Student: Which surface of the target does this nanobody cover? The target is the phosphocarrier protein HPr from unclassified Lachnospiraceae.

Target sequence: MRQFDFNITSEIGMHARPAAGVAREAERYKSKISITHDDITLNGKSIIGLVALKARFGDDLTITIDGPDEDEAEKGMRKALKENLG

Starting nanobody: EVQLQESGGGLVQAGGSLRLSCAASGRTDSIYYMGWFRQAPGKEREFVAEINWSSGRTYYADSVKGRFTISRDNAKNTVYLQMNSLKPEDTAVYYCAALSYYRGWTLYWGQGTQVTVSS

Modelled complex:
């Protein structure tokens, strides 16, 4: 299992286009990917779920990855989060 | 404003099937995605399925792949969830969700419909 935090520096936050970019990256992996904001945990592969987190500029996300490809998934998710929310 | 109304929930035996419907009203031309979430007692709300409204592309939680099918009828502004091979662990309140854009992105929820799967 891998777990890391990410701080949102995009002024727009987690709206539909960045949520789609993050979810598309998450879909590449077999691992279960969960994203938590304000004690709400949702599937990182769901666009509606990511938007439902209501995460905004300056908010912290916790990403939890558990599965057979979790090392590769962590690297990919860190990049996707930076590209879409950084 | 978008309003969502679920229907089709009920009691069904394990192995059975149900079809949920969610009718959208109000500013429905602004809807981009619709989907289904569920919440069992004492558990967090979890993603089930979603559909891109214009393209029809679908995505499913691993726990329901092969058993559940999300579909849409654009003329009726309605999304469906066909649930086959139901298991007791599928017991939950099922919520419809719509992601719309009108002067910004807004997420709308229905009131929920109960699905109970008995052994």
């Amino acid at each position: 299992m891998r777990q890391f935090d990410f701080n949102i520096t995009s002024e727009i936050g987690m709206h539909a286009r960045p949520a789609a970019g993050v979810a598309r990256e998450a879909e590449r992996y077999k691992s279960k990917i969960s994203i938590t904001h304000d004690d709400i945990t949702l599937n990182g592969k769901s666009i509606i779920g990511l938007v439902a987190l209501k995460a905004r500029f300056g908010d912290d996300l916790t990403i939890t990855i558990d599965g057979p490809d979790e090392d590769e998934a962590e690297k990919g998710m860190r990049k996707a989060l930076k590209e879409n929310l950084g | 404003e978008v309003q969502l109304q679920e229907s089709g929930g009920g009691l069904v035996q394990a192995g059975g099937s149900l079809r949920l419907s969610c009718a959208a009203s109000g500013r429905t031309d602004s809807i981009y995605y619709m989907g289904w979430f569920r919440q069992a007692p004492g558990k967090e709300r979890e993603f089930v399925a979603e559909i891109n409204w214009s393209s029809g592309r679908t995505y499913y939680a691993d726990s329901v792949k092969g058993r559940f099918t999300i579909s849409r009828d654009n003329a009726k502004n309605t999304v469906y969830l066909q649930m086959n091979s139901l298991k007791p662990e599928d017991t939950a309140v099922y919520y419809c969700a719509a992601l719309s854009y009108y002067r910004g992105w807004t997420l709308y929820w229905g009131q929920g419909t109960q699905v109970t799967v008995s052994s």

Tutor: It covers the HPr helix bearing I47, I48, V51 and A52, the preceding N43, K45 and S46, and a neighbouring helical stretch from A16 to E27. Numbering is sequential along each chain, with no antibody scheme. All structures and binding changes here are computational predictions, not observations.

Student: Taking the starting nanobody as the reference, how would you categorise Y33E: affinity-enhancing, affinity-reducing or affinity-neutral?

Tutor: Affinity-reducing, by prediction. Y33 in CDR1 rests against the target's I47 and I48. With glutamate, the candidate cannot be placed reliably, perhaps because a charge replaces the ring covering those nonpolar side chains.

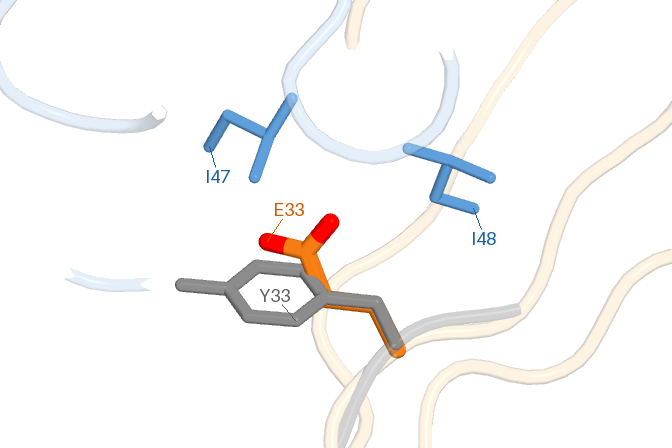
Y33E laid onto the reference pose, with the old side chain gray, the new one orange, and target I47 and I48 blue. Throughout, dashed lines are the polar contacts of just the one model drawn; the text counts only contacts that most of the models share.

Student: Is the L107M candidate predicted to bind more strongly?

Tutor: No, it appears to bind more weakly. L107 in CDR3 touches the target's A52. Methionine is longer and more flexible, but no dependable pose emerges to explain the loss.

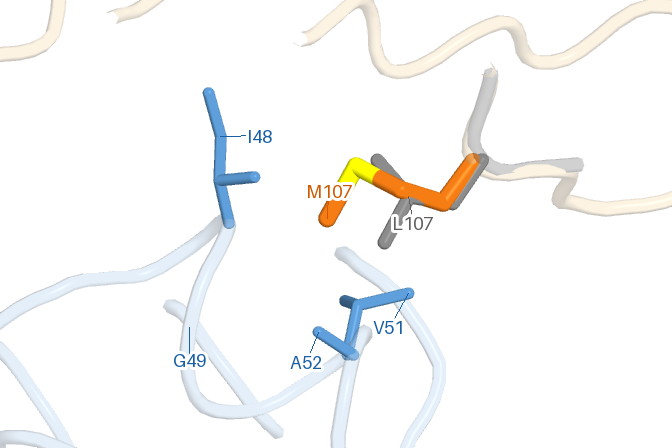
L107M laid onto the reference pose near target I48, G49, V51 and A52.

Student: Is R57H bad news for binding?

Tutor: No, the prediction is neither good nor bad. R57 in CDR2 forms a salt bridge with the target's E27, while histidine makes no lasting contact. That bridge seems to add little here, and the reference stays.

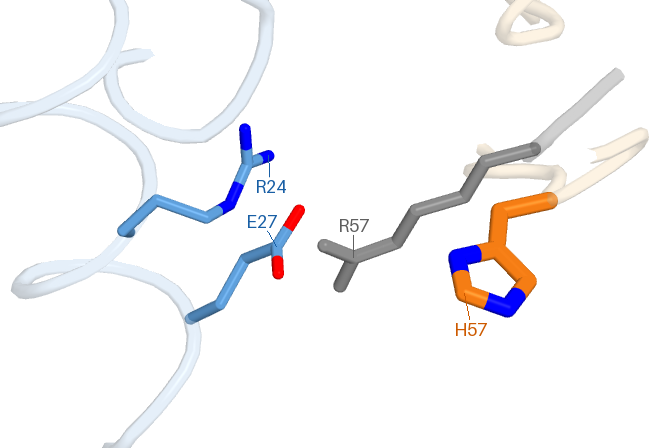
R57H beside target R24 and E27.

Student: How would you categorise L107V?

Tutor: Affinity-enhancing in the model, and it becomes the reference. Leucine touches only the target's A52, whereas valine meets I48, V51 and A52. Its compact, branched shape probably sits more snugly against the helix.

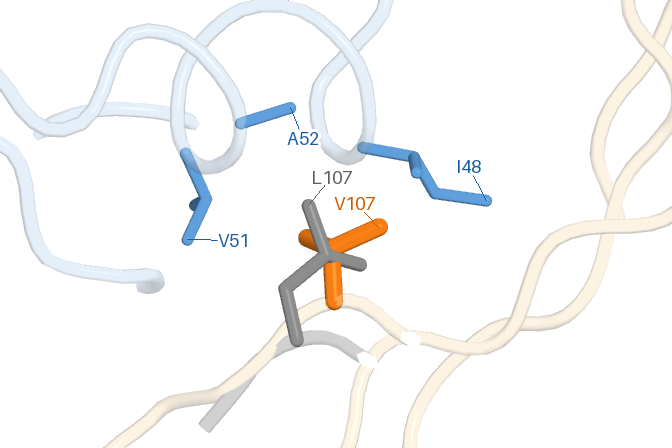
L107V with target I48, V51 and A52.

Student: Is Y33V+Y59R+L99Y predicted to bind more strongly?

Tutor: No, it appears weaker. In CDR2, Y59 leans on the target's R24, while R59 touches I47 and forms a salt bridge with E27. In CDR3, Y99 keeps leucine's contact with target V51 and hydrogen-bonds to the A16 backbone. However, binder position 33 loses target I47, E50 stops packing against target I48, and V107 leaves target V51. Those losses may outweigh the gains, though no single substitution can be blamed.

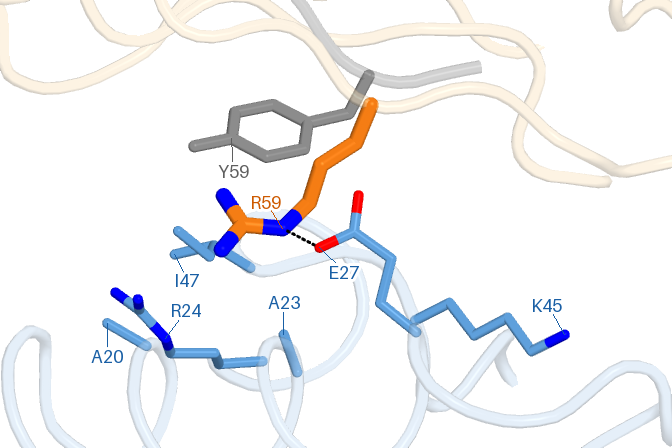
Y59R with nearby target residues, including R24, E27, K45 and I47.

Student: With V107 in place, is Y33E bad news?

Tutor: Yes, it is bad news for predicted binding. Glutamate keeps the tyrosine's contact with target I48 but loses I47, suggesting poorer coverage of that hydrophobic pair in this pose.

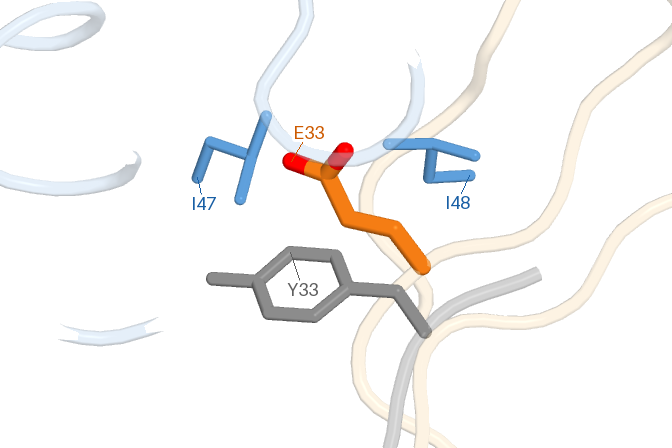
Y33E beside target I47 and I48.

Student: Which category does L99A fall into?

Tutor: Strongly affinity-reducing, the model says. L99 lies against the target's V51, whereas alanine only grazes I48. Trimming the side chain probably leaves a gap in this arrangement.

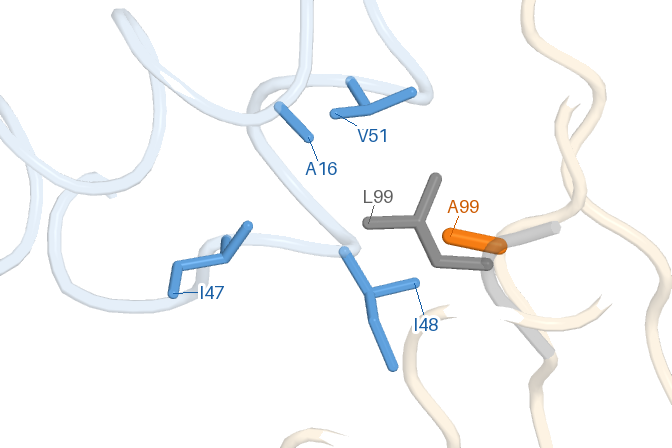
L99A with target A16, I47, I48 and V51.

Student: Is Y32D+G35H+A97P expected to bind more tightly?

Tutor: No, it is expected to bind far more weakly. In CDR1, Y32 has no stable contact, while G35, like A97 in CDR3, just brushes the target's I48. Histidine might crowd that spot and proline might distort the backbone, but the candidate's placement is too uncertain to tell.

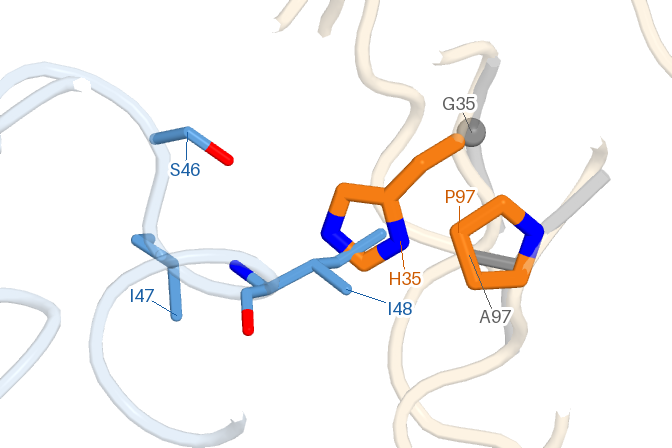
G35H+A97P laid onto the reference pose near target S46, I47 and I48.

Student: Would Y32W+E50D+L99K be bad news?

Tutor: Yes, very bad news for predicted affinity, with no trustworthy pose. E50 in CDR2 hydrogen-bonds to the target's S46 and the backbone of I47 and I48. Aspartate may be too short to do so, lysine brings charge where L99 meets target V51, and W32 adds bulk. Their effects cannot be separated.

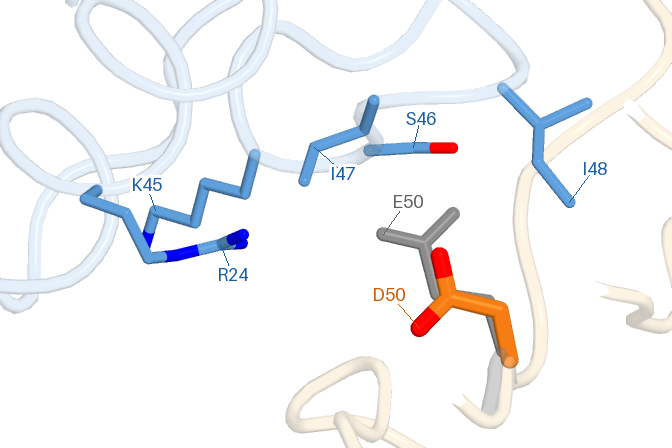
E50D laid onto the reference pose near target R24, K45, S46, I47 and I48.

Student: How would you categorise R103I?

Tutor: Affinity-neutral, as computed. Neither arginine nor isoleucine steadily engages the target from this CDR3 position, which probably explains why removing the charge matters little.

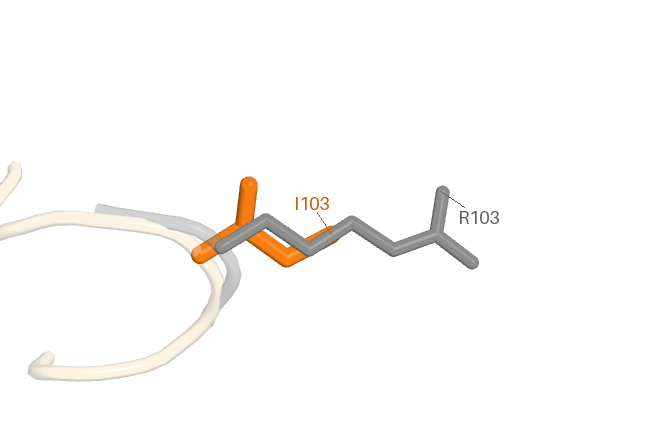
R103I, with no target residue close enough to draw.

Student: Is Y32F predicted to bind more strongly?

Tutor: No, it appears comparable. Neither ring holds a contact with the target, so the hydroxyl seems dispensable here. The reference still carries only L107V.

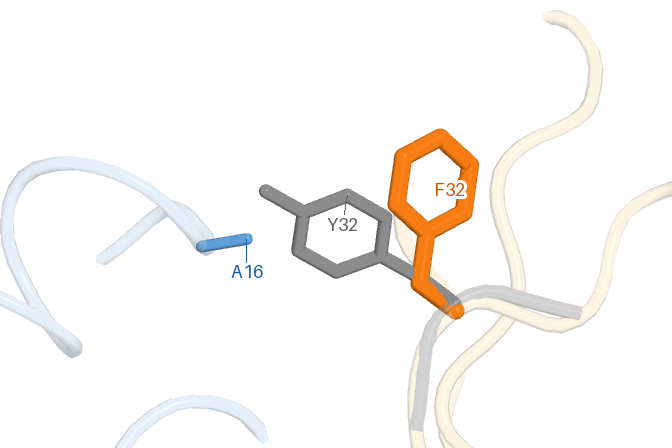
Y32F near target A16.

Student: Does Y33F+E50I+V107I spell bad news?

Tutor: Yes, predicted binding falls sharply, and the model cannot settle on a pose. Isoleucine cannot reproduce E50's hydrogen bonds around the target's S46, a plausible cause. But F33 also drops a hydroxyl and I107 adds bulk beside the target helix, so the blame is uncertain.

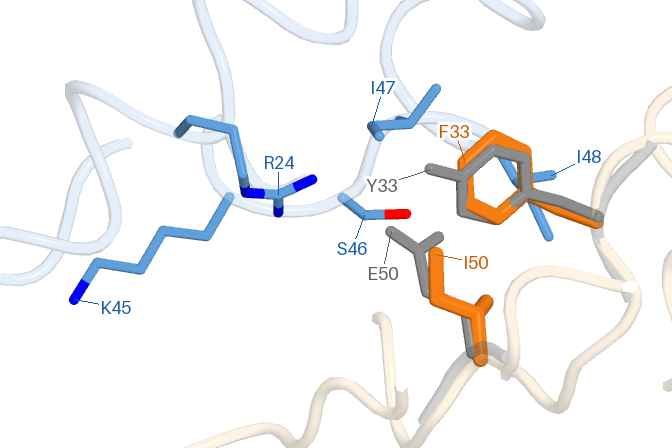
Y33F+E50I laid onto the reference pose near target R24, K45, S46, I47 and I48.

Student: Which category fits Y33E+L99A+G104T?

Tutor: Affinity-enhancing, by prediction, and this candidate becomes the reference. The pose shifts. Where Y33 only lay against the target's I47 and I48, E33 also hydrogen-bonds to their backbone and touches S46. A99 meets target I47 and I48 in place of leucine's V51, while T104 in CDR3, like the glycine, has no steady partner. Elsewhere, binder E50 gives up its bond to the I47 backbone, Y32 gains target I47, and framework F47 moves from target N43 and S46 to L42.

Backbone NH groups at the start of a helix often welcome a carboxylate, and the small alanine may let E33 reach them. That could explain why substitutions that hurt separately work here, although G104T may also contribute.

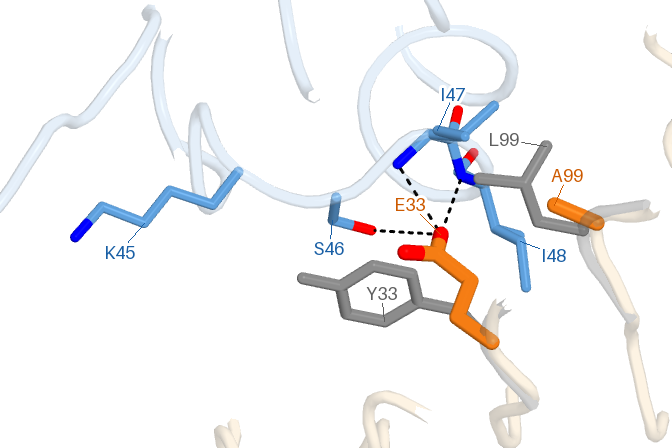
Y33E+L99A near target K45, S46, I47 and I48, with the old binder laid onto the new pose.

Student: Is Y59D predicted to strengthen binding?

Tutor: Yes, it appears to bind more strongly and is carried forward. In the shifted pose, Y59 merely touches the target's N43. Aspartate keeps that contact and adds a hydrogen bond, while binder R57 gains one to the target's K45 backbone. A short acceptor seems well suited to the asparagine.

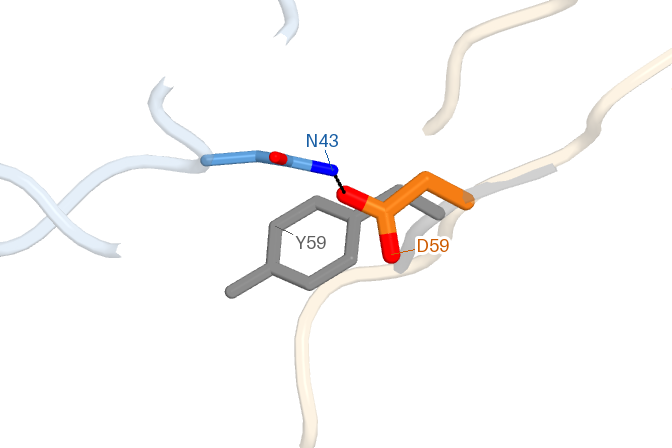
Y59D beside target N43.

Student: Is R57N+D59S+W105Y bad news?

Tutor: Yes, very bad news in the model. N57 loses arginine's links to target E27 and K45, and S59 scarcely reaches target N43. In CDR3, Y105 keeps most of tryptophan's packing and hydrogen-bonds to target R24. Despite new bonds from binder E33 and E50, the CDR2 losses may dominate, but none is isolated. The reference stays.

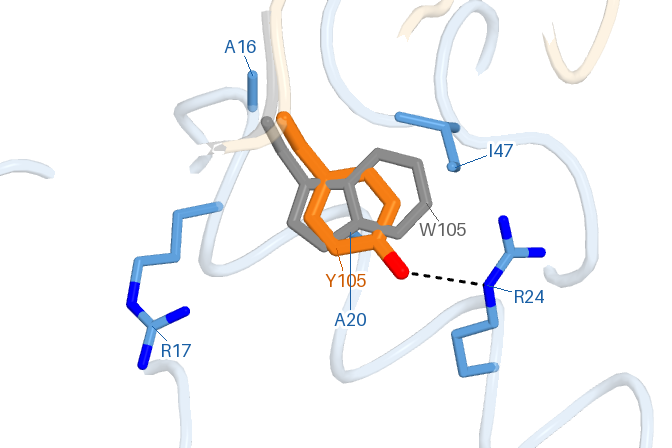
W105Y with target A16, R17, A20, R24 and I47.

Student: How would you categorise the reversion E33Y?

Tutor: Strongly affinity-reducing, by prediction. Tyrosine still covers the target's I47 and I48 and hydrogen-bonds to E27, but glutamate's backbone bonds vanish. Binder R57 also loses its salt bridge and backbone bond, and Y32 leaves target I47. This single substitution suggests that E33 anchors the shifted pose.

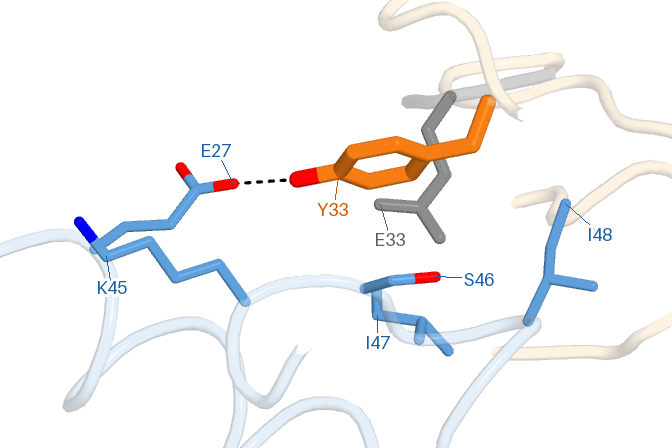
E33Y with target E27, K45, S46, I47 and I48.

Student: Which design is best overall?

Tutor: The one carrying Y33E+Y59D+L99A+G104T+L107V. It has a confidently modelled interface and is predicted to bind far better than the start.

Its sequence: EVQLQESGGGLVQAGGSLRLSCAASGRTDSIYEMGWFRQAPGKEREFVAEINWSSGRTDYADSVKGRFTISRDNAKNTVYLQMNSLKPEDTAVYYCAAASYYRTWTVYWGQGTQVTVSS

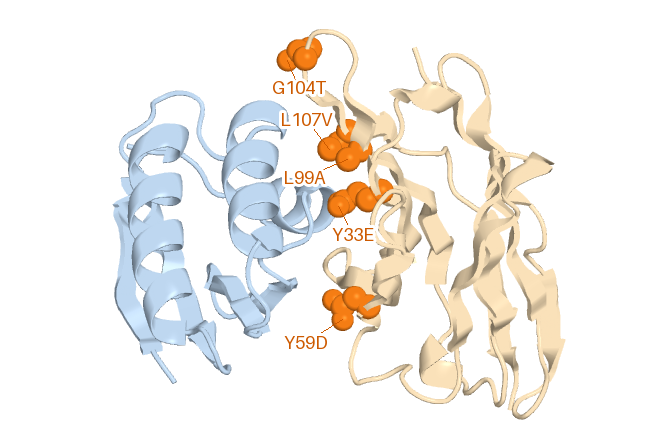
The whole final complex, with the target pale blue, the binder pale orange, and side chains that differ from the start as orange spheres.

Student: What does this target want from a binder?

Tutor: The predictions favor carboxylates at the start of the target helix, with binder E33 bonding to the I47 and I48 backbone and E50 to S46. Along that helix they favor compact nonpolar side chains, A99 and V107, flanked by the framework aromatics F37 and W109. At the edges, the short acceptor D59 pairs with target N43, the long cation R57 reaches target E27 and K45, and the broad ring of W105 covers the neighbouring helix.

They argue against introducing E33 or A99 alone, restoring Y33 in the shifted pose, or using methionine at 107. Replacing E50 or crowding binder positions 35 and 97 also looks risky, though that evidence comes only from combined substitutions. Above all, the favored side chain depends on the pose, so each substitution needs judging alongside its neighbours.